# Design review: a nanobody against Josephin-2

The target was the deubiquitinating enzyme Josephin-2: MSEGEVFHEKQRLELCAIHALNNVLQERVFTKETADDLCKRLAPQCVVNPHRSVLGTGNYDVNVIIAALQSRDLAAVWWDKRRTVQSLCVSKVQGFILNVPSKVSLGIVSLPLRRRHWLAVRQVDGQYYNLDSKLKSPVCIGGEAELRTFLSEQLSQDVAEMLLVVGREVEEDMSWLNSDDAAK

The starting binder was a 125-residue nanobody: EVQLVESGGGVVQPGGSLRLSCAASGFTISRSFMYWYRQAAGIERELIAYIFPFDFVGYVDSVKGRFTISRDNSENTMYLQMNSLRAEDTGLYYCARSKRLFFPGTSSDGGIDHWGQGTLVTVSS

The two are predicted to dock like this:
């Protein structure tokens, strides 16, 4: 197998959603311009009250991520945290986009609520990598067992969320779940 | 199994108010693309409002400023507060869910995978 470079966009100008998308796809597909265009399409004439999106710059981030993946003929499956990660059929998933709390570690006083941060995880050359744009370089997680441990640890955080990046057919037939575990 | 159950419909005078509820089971409403549609007699269902994850909401022009969509994540329930009701607001009101995001205003309901049974709103003098 070719020793290909692991594509990794390090954060620029707090655009972590765009970086997570490009990192999970392993190429620069999205820019601020294309993401802004998706935001305009999400908020056409029907969103005539832009002030309802005051909380929604973060909300636009998740909806932009989902719309962006759909534009590449992919789908985002929002993981149900009530399920154990063991029920996940890892081989059917092209990558993961997690939303986790970002630490605001400058003093205890006068900081607002914790910010949300998007990060990508995917397999490259047989190994799973943490491709978080805040890292200086990709961090190897390991194989499937190490991945499941990593995902379980991230999802144990109360506000953490995970999107599975899958093909449209995998979304439709739900083959991202191990069928025996899905029944339980 | 996914279920959507609307309630809160009834008869009201013009200028009145109603609050519709959509109780959801079998999925987490806060992680779903949720919609309100209405259907007047002899007309196709029309989108009127939507709420997406992280409270991204939208409305069609005919209800803007009069209707407010919201949800209570602890009750897994979506609401539609309807104020300043008019005769043309009469119809069956449906909540709906989609697994996939589709752009509002395309009027496609091909992304809706579950519908409620509807709750009747009658605005009459």
């Amino acid at each position: 197998m070719s020793e290909g470079e692991v594509f990794h966009e390090k954060q620029r100008l707090e655009l972590c959603a765009i970086h997570a998308l490009n990192n999970v796809l392993q190429e620069r597909v999205f820019t601020k311009e294309t993401a802004d265009d998706l935001c305009k399409r999400l908020a056409p004439q029907c969103v005539v009250n832009p002030h309802r999106s005051v909380l929604g710059t973060g909300n636009y981030d998740v909806n932009v991520i989902i719309a962006a993946l759909q534009s590449r003929d992919l789908a985002a499956v929002w993981w149900d945290k009530r399920r154990t990660v063991q029920s996940l059929c890892v081989s059917k998933v092209q990558g993961f986009i997690l939303n986790v709390p970002s630490k605001v570690s400058l003093g205890i006083v006068s900081l607002p609520l914790r910010r949300r941060h998007w990060l990508a995880v995917r397999q490259v050359d047989g190994q799973y990598y943490n491709l978080d744009s805040k890292l200086k370089s990709p961090v190897c997680i390991g194989g499937e067992a190490e991945l499941r441990t990593f995902l379980s640890e991230q999802l144990s955080q109360d506000v953490a969320e995970m999107l599975l990046v899958v093909g449209r057919e995998v979304e439709e037939d739900m083959s991202w779940l191990n069928s025996d575990d899905a029944a339980k | 199994e996914v279920q959507l159950v609307e309630s809160g419909g009834g008869v009201v005078q013009p200028g009145g108010s109603l609050r519709l509820s959509c109780a959801a089971s079998g999925f987490t409403i806060s992680r779903s693309f949720m919609y309100w549609y209405r259907q007047a007699a002899g007309i196709e269902r029309e989108l009127i409002a939507y709420i997406f994850p992280f409270d991204f909401v939208g409305y069609v022009d005919s209800v803007k400023g009069r209707f407010t969509i919201s949800r209570d994540n602890s009750e897994n329930t979506m609401y539609l507060q309807m104020n300043s009701l008019r005769a043309e607001d009469t119809g069956l009101y449906y909540c709906a869910r989609s697994k996939r995001l589709f752009f509002p205003g395309t009027s496609s309901d091909g992304g809706i995978d579950h519908w409620g049974q509807g709750t009747l709103v009658t605005v009459s003098s």

The site centred on a helical surface formed by target L42, V62, N63, I66 and Q70, flanked by strand residues W78 and E161 and by a charged patch at R168 and E171. All three of the binder's CDR loops contacted the site. Residues are numbered sequentially along each chain, without an antibody numbering scheme.

Every structure and every effect on binding described here came from computation, with no experimental measurement. Each trial was made on the running best, initially the starting design.

## 1. F52L

Binder F52, in CDR2, rested against target N63. With the running best as the baseline, F52L left predicted affinity about level and was not kept. Leucine also met N63, which suggested that a smaller nonpolar side chain could stand in for the ring.

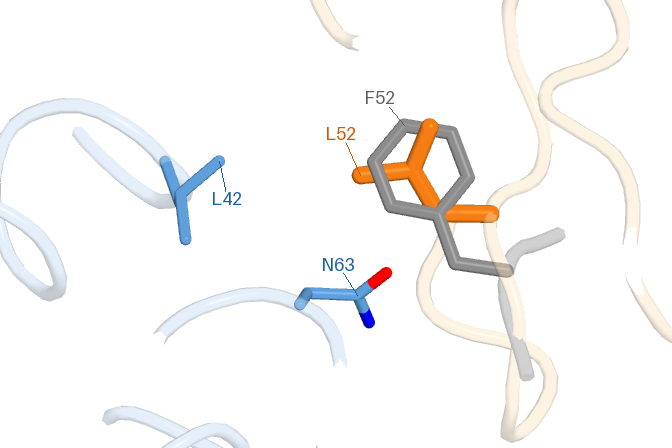
F52L is shown with the old side chain in gray, the new one in orange, and target L42 and N63 in blue. Here and below, any dashes link polar atoms that lie close in one sampled model; the text counts only contacts that most of the models share.

## 2. R100T

Binder R100, in CDR3, lay against target Q70 and the like-charged R168, and formed a salt bridge with E171. When R100T was introduced, modelled binding weakened, so arginine stayed. The variant could not be placed reliably on the target. Threonine probably lacked the reach and charge to engage the acidic residue.

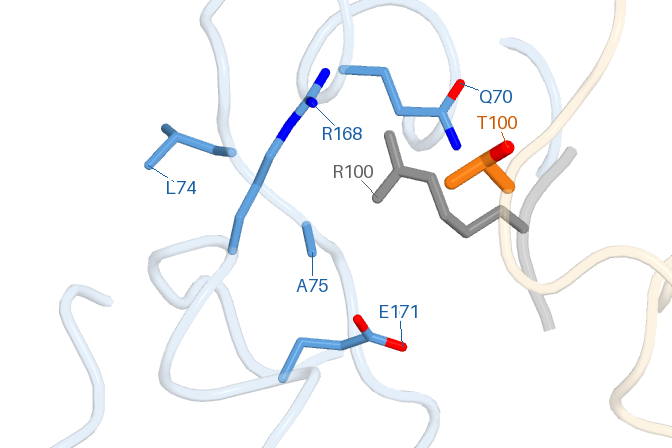
R100T is shown near target Q70, R168 and E171.

## 3. L101N

Binder L101, in CDR3, contacted target L42 and N63, and its backbone hydrogen-bonded to Q70. With L101N, expected affinity decreased, and the mutation was dropped. No dependable binding geometry emerged, but a polar amide was plausibly a poor partner for the hydrophobic L42.

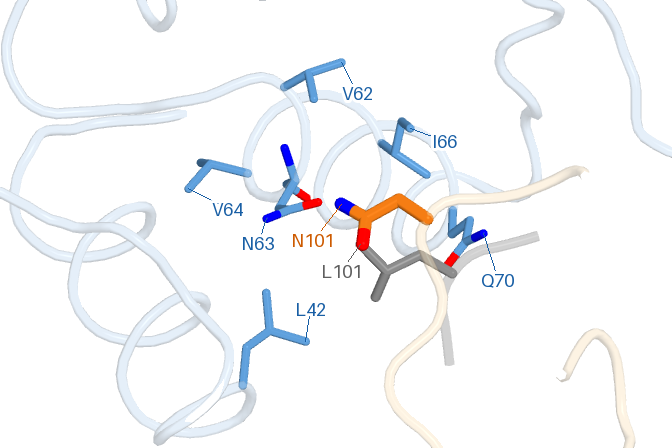
L101N appears among target L42, N63, I66 and Q70.

## 4. R31Y

Binder R31, in CDR1, leaned on target W78, hydrogen-bonded to the W79 backbone and formed a salt bridge with E161. For R31Y, computed binding was roughly steady, and the running best stood. Tyrosine lost both polar links but touched target W78 and D80, while binder F103 gained contact with target L38. The added packing may have offset the losses.

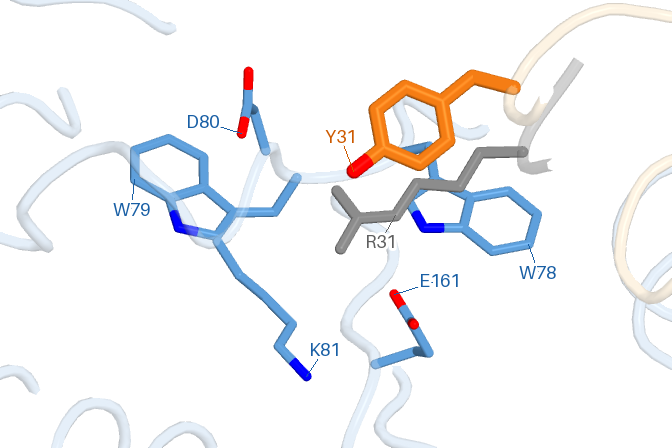
R31Y is drawn beside target W78, W79, D80 and E161.

## 5. R31G

This mutation removed the binder side chain that reached target W78 and E161. Once R31G was made, predicted recognition of the target deteriorated, and R31 was retained. The bound arrangement was uncertain. Since tyrosine had been tolerated, the position seemed to need bulk against W78 more than charge.

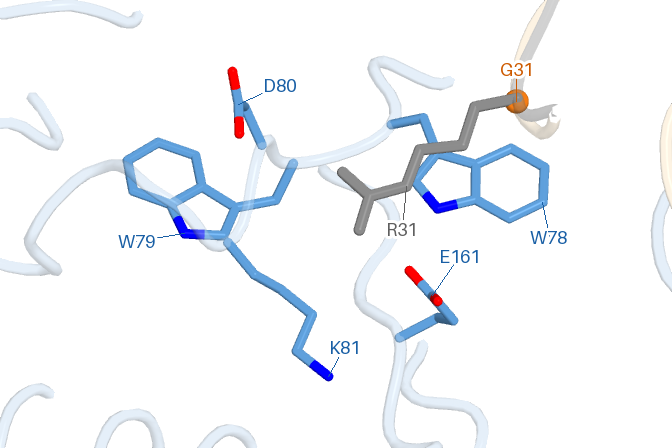
R31G is overlaid on the earlier design's pose near target W78, W79 and E161.

## 6. F33L

Binder F33, in CDR1, sat against I66 on a target helix. Next to the running best, the F33L variant was predicted to bind worse and was set aside. Its contacts could not be assigned with confidence. Leucine preserved hydrophobicity but may have been too small or differently shaped to cover I66.

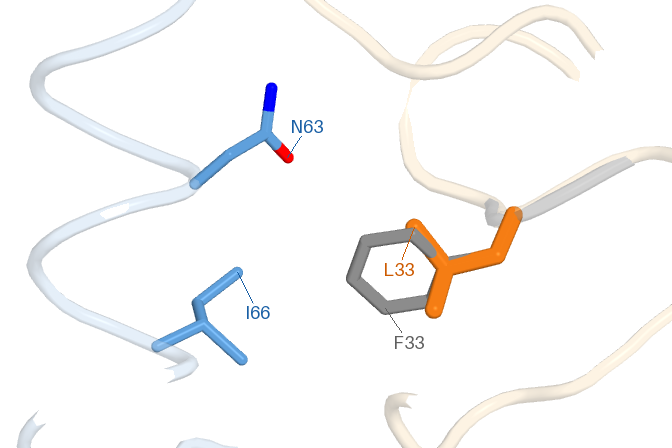
F33L is superimposed on the earlier design's pose beside target N63 and I66.

## 7. F103Q

Binder F103, in CDR3, packed against target R41 and L42. Relative to the running best, F103Q lowered predicted affinity and was not adopted. The model gave no trustworthy placement. A flexible, polar glutamine probably could not replace a broad ring against the leucine and the arginine's long side chain.

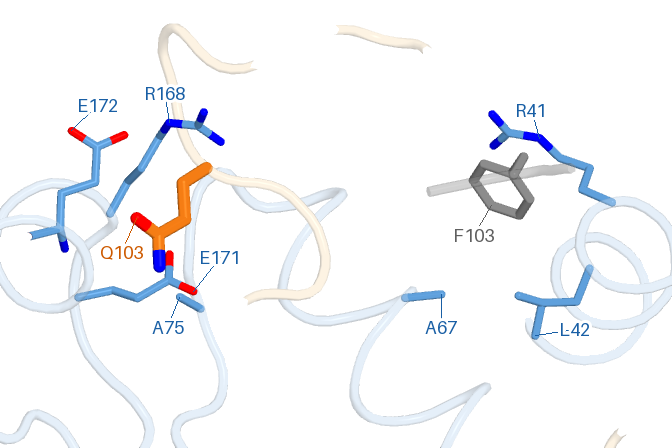
F103Q is laid onto the earlier design's pose, with target R41, L42 and A67 among the residues drawn.

## 8. D55A+L101I

Binder D55, in CDR2, had no persistent target contact, while L101 met target L42, N63 and Q70. When D55A+L101I was introduced, modelled binding stayed about the same, and neither mutation was carried forward. A55 also lacked a steady partner. I101 preserved the leucine's contacts and added target I66, so the branched hydrophobic side chain appeared to fit, although the pair brought no net benefit.

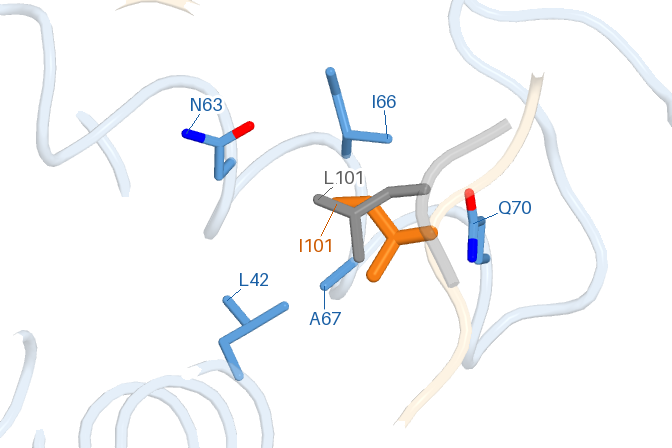
L101I is shown among target L42, N63, I66, A67 and Q70.

## 9. V57I

Binder V57, in CDR2, made no consistent contact with the target. With V57I, expected affinity essentially stayed put, and valine remained. Isoleucine only grazed target C46, probably too lightly for its extra carbon to matter.

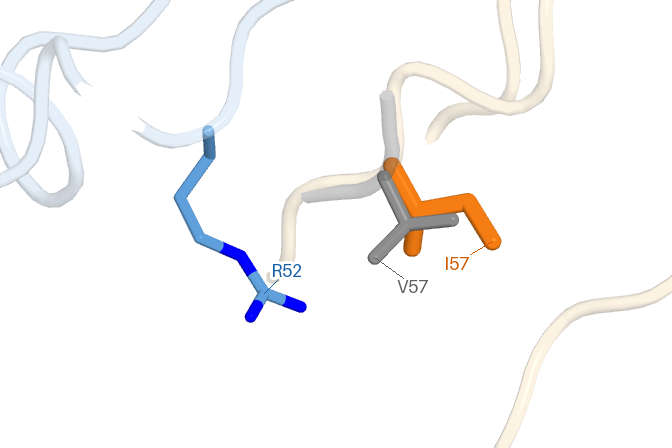
V57I is drawn with target R52.

## 10. G58A

Binder G58, also in CDR2, had no stable partner on the target. For G58A, computed binding was higher, and the variant became the running best. Alanine just brushed target A43, a contact too slight to explain the gain. It may instead have steadied the backbone, since alanine permits fewer conformations than glycine.

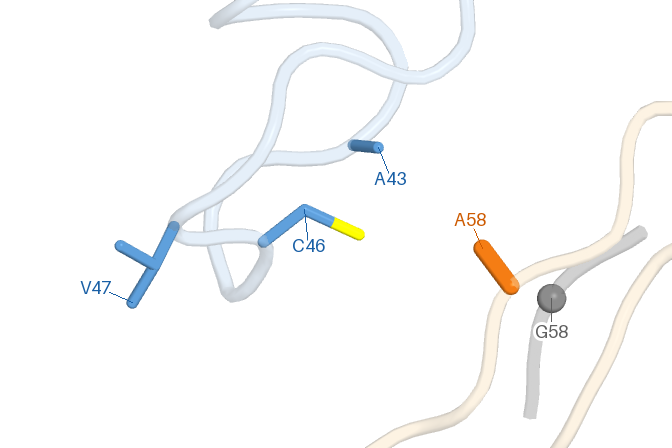
G58A appears near target A43, C46 and V47.

## 11. F52N

Binder F52 still rested on target N63 in the design carrying G58A. Once F52N was made, predicted recognition deteriorated sharply, and phenylalanine was kept. No reliable complex was obtained. Leucine, similar in size to asparagine, had been tolerated, so the loss of nonpolar surface was the likely cause, even beside the polar N63.

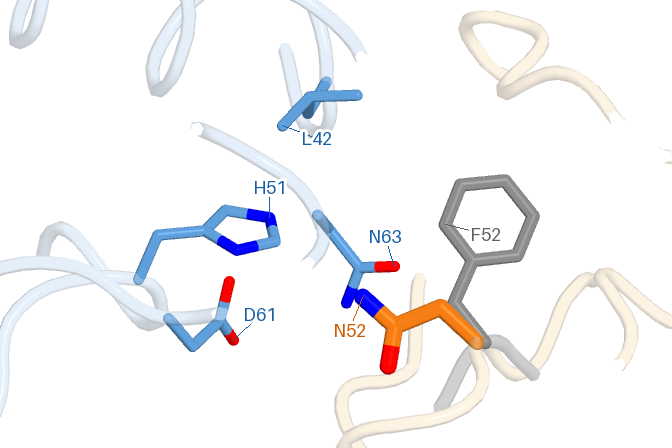
F52N is overlaid on the earlier design's pose among target L42, H51, D61 and N63.

## 12. F33Y

This mutation added a hydroxyl to the binder ring that contacted target I66. Next to the running best, the F33Y variant was predicted to bind worse and was discarded. Its position on the target was unresolved. The hydroxyl may have been crowded or buried without a partner. Together with F33L, this pointed to a close fit for phenylalanine.

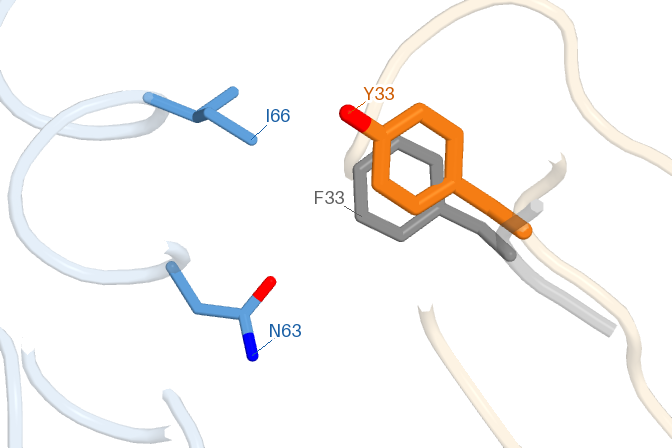
F33Y is shown beside target N63 and I66.

## 13. R100Y

In the running best, binder R100 touched target Q70 and paired with E171, close to R168. Against that baseline, R100Y greatly lowered predicted affinity and was rejected. There was no dependable structure to inspect. With both threonine and tyrosine falling short, arginine's flexible reach and positive charge seemed more important than bulk.

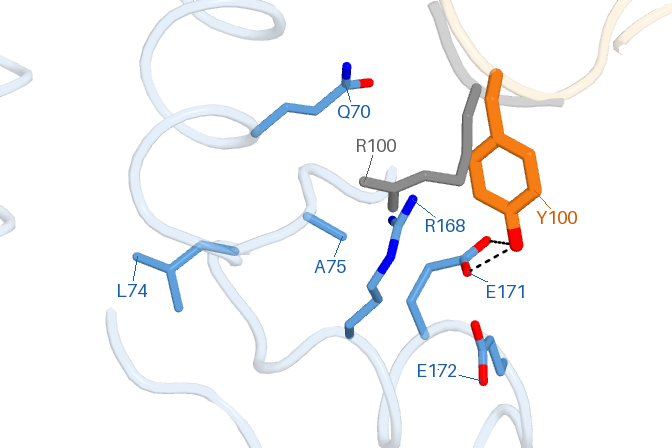
R100Y appears with target Q70, R168, E171 and E172.

## 14. F56L

Binder F56, in CDR2, lay against target A43, P50 and H51 at this stage. When F56L was introduced, modelled binding improved, and the mutation joined G58A in the running best. Leucine contacted target L42, H51 and N63, while binder F52 gained target L42 and binder F54 gained target D61. The smaller side chain may have let CDR2 settle closer to the central helical surface.

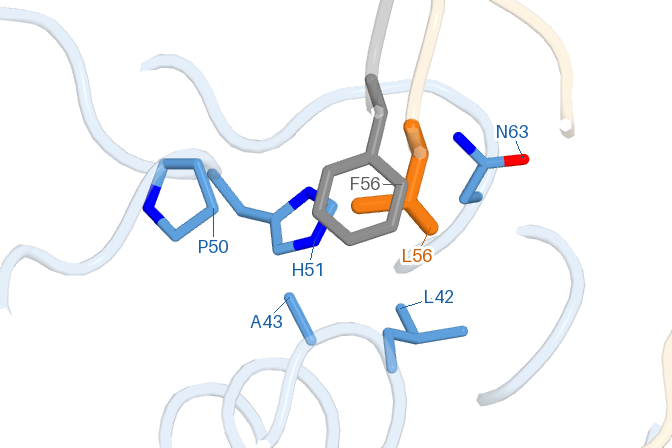
F56L is drawn among target L42, A43, P50, H51 and N63.

## 15. F54H+R100M

Binder F54, in CDR2, contacted target D61, and R100 maintained its Q70 contact and E171 salt bridge. With F54H+R100M, expected affinity decreased steeply, and the pair was dropped. The variant had no well-defined placement. Loss of the charge at position 100 was a plausible cause given the earlier substitutions there, but this trial could not separate the two mutations.

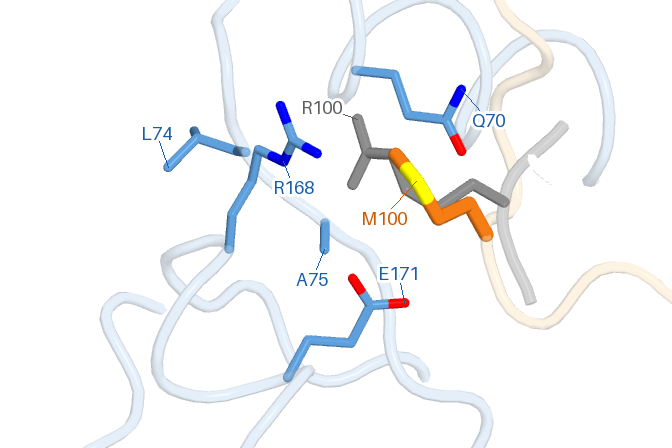
R100M is laid onto the earlier design's pose near target Q70, R168 and E171.

## 16. L101I+P104I

In CDR3, binder L101 met target L42, N63 and Q70, while P104 only skimmed target R41. For L101I+P104I, computed binding was much higher, and both mutations entered the running best.

I101 kept the earlier contacts, including the backbone hydrogen bond to Q70, and added target I66 and A67. I104 reached target P44, and binder K99 came against target E171. Broader hydrophobic packing and release of the proline's backbone constraint may both have helped. L101I had made little difference alongside D55A in an earlier design, but neither mutation was tested alone, so the gain belonged to the pair.

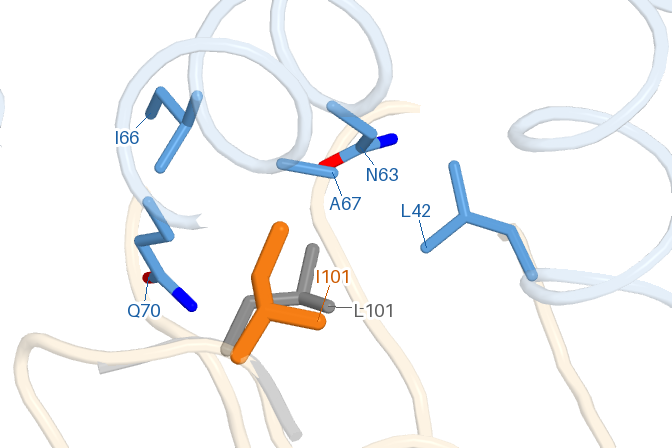
L101I is shown beside target L42, N63, I66, A67 and Q70.

## 17. F54H

Binder F54 now lay against target D61 and V62. Once F54H was made, predicted recognition continued largely unaltered, and the running best was unchanged. Histidine kept D61 but lost V62, and binder I104 lost its contact with target P44, suggesting that neither contact was essential. The result also pointed to R100M as the likelier cause of the drop in trial 15, although the backgrounds differed.

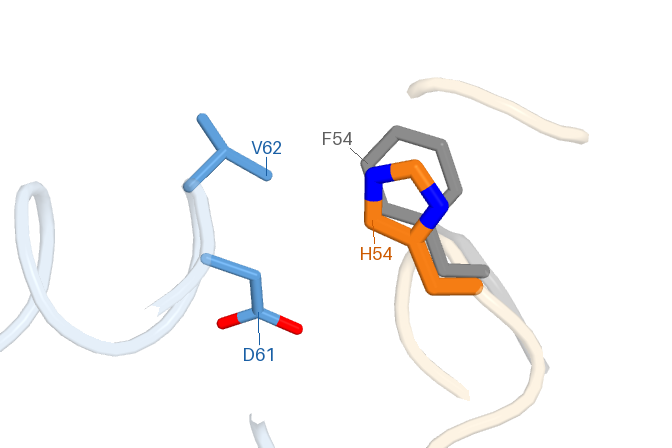
F54H appears beside target D61 and V62.

## The final design

The best design overall carried F56L+G58A+L101I+P104I: EVQLVESGGGVVQPGGSLRLSCAASGFTISRSFMYWYRQAAGIERELIAYIFPFDLVAYVDSVKGRFTISRDNSENTMYLQMNSLRAEDTGLYYCARSKRIFFIGTSSDGGIDHWGQGTLVTVSS

It was predicted to bind far better than the starting design, and its interface was modelled with confidence. Binder Y50 hydrogen-bonded to the backbone of target L42, while the binder's Y59 backbone and framework K64 engaged target Q45. Binder R100 now formed its salt bridge with target E172.

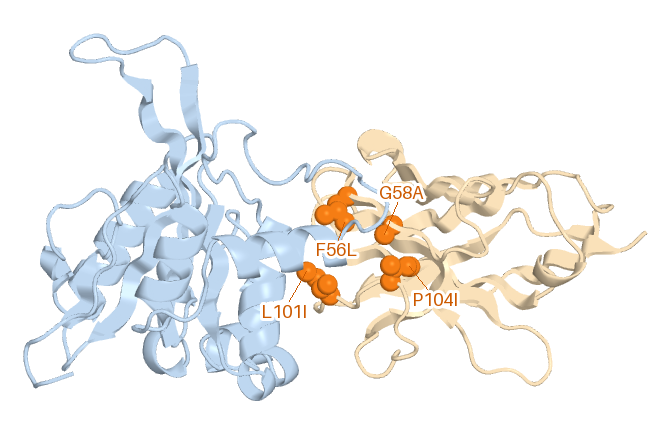
The whole final complex is shown with the target in pale blue, the binder in pale orange, and the side chains that differ from the start as orange spheres.

## What the target wants from a binder

The predictions favored hydrophobic coverage of target L42, N63, I66 and A67. On the binder, that meant phenylalanine at 33 and 103, phenylalanine or leucine at 52, leucine over phenylalanine at 56, and isoleucines together at 101 and 104. Around this core, they favored arginine at 100 facing target E171 and E172, a large side chain such as arginine or tyrosine at 31 against target W78, and alanine over glycine at 58. Binder position 54 tolerated histidine and 57 tolerated isoleucine, without gain.

The changes to avoid, by the same predictions, were polar amides at binder 52, 101 or 103, leucine or tyrosine at 33, glycine at 31, and uncharged replacements for R100.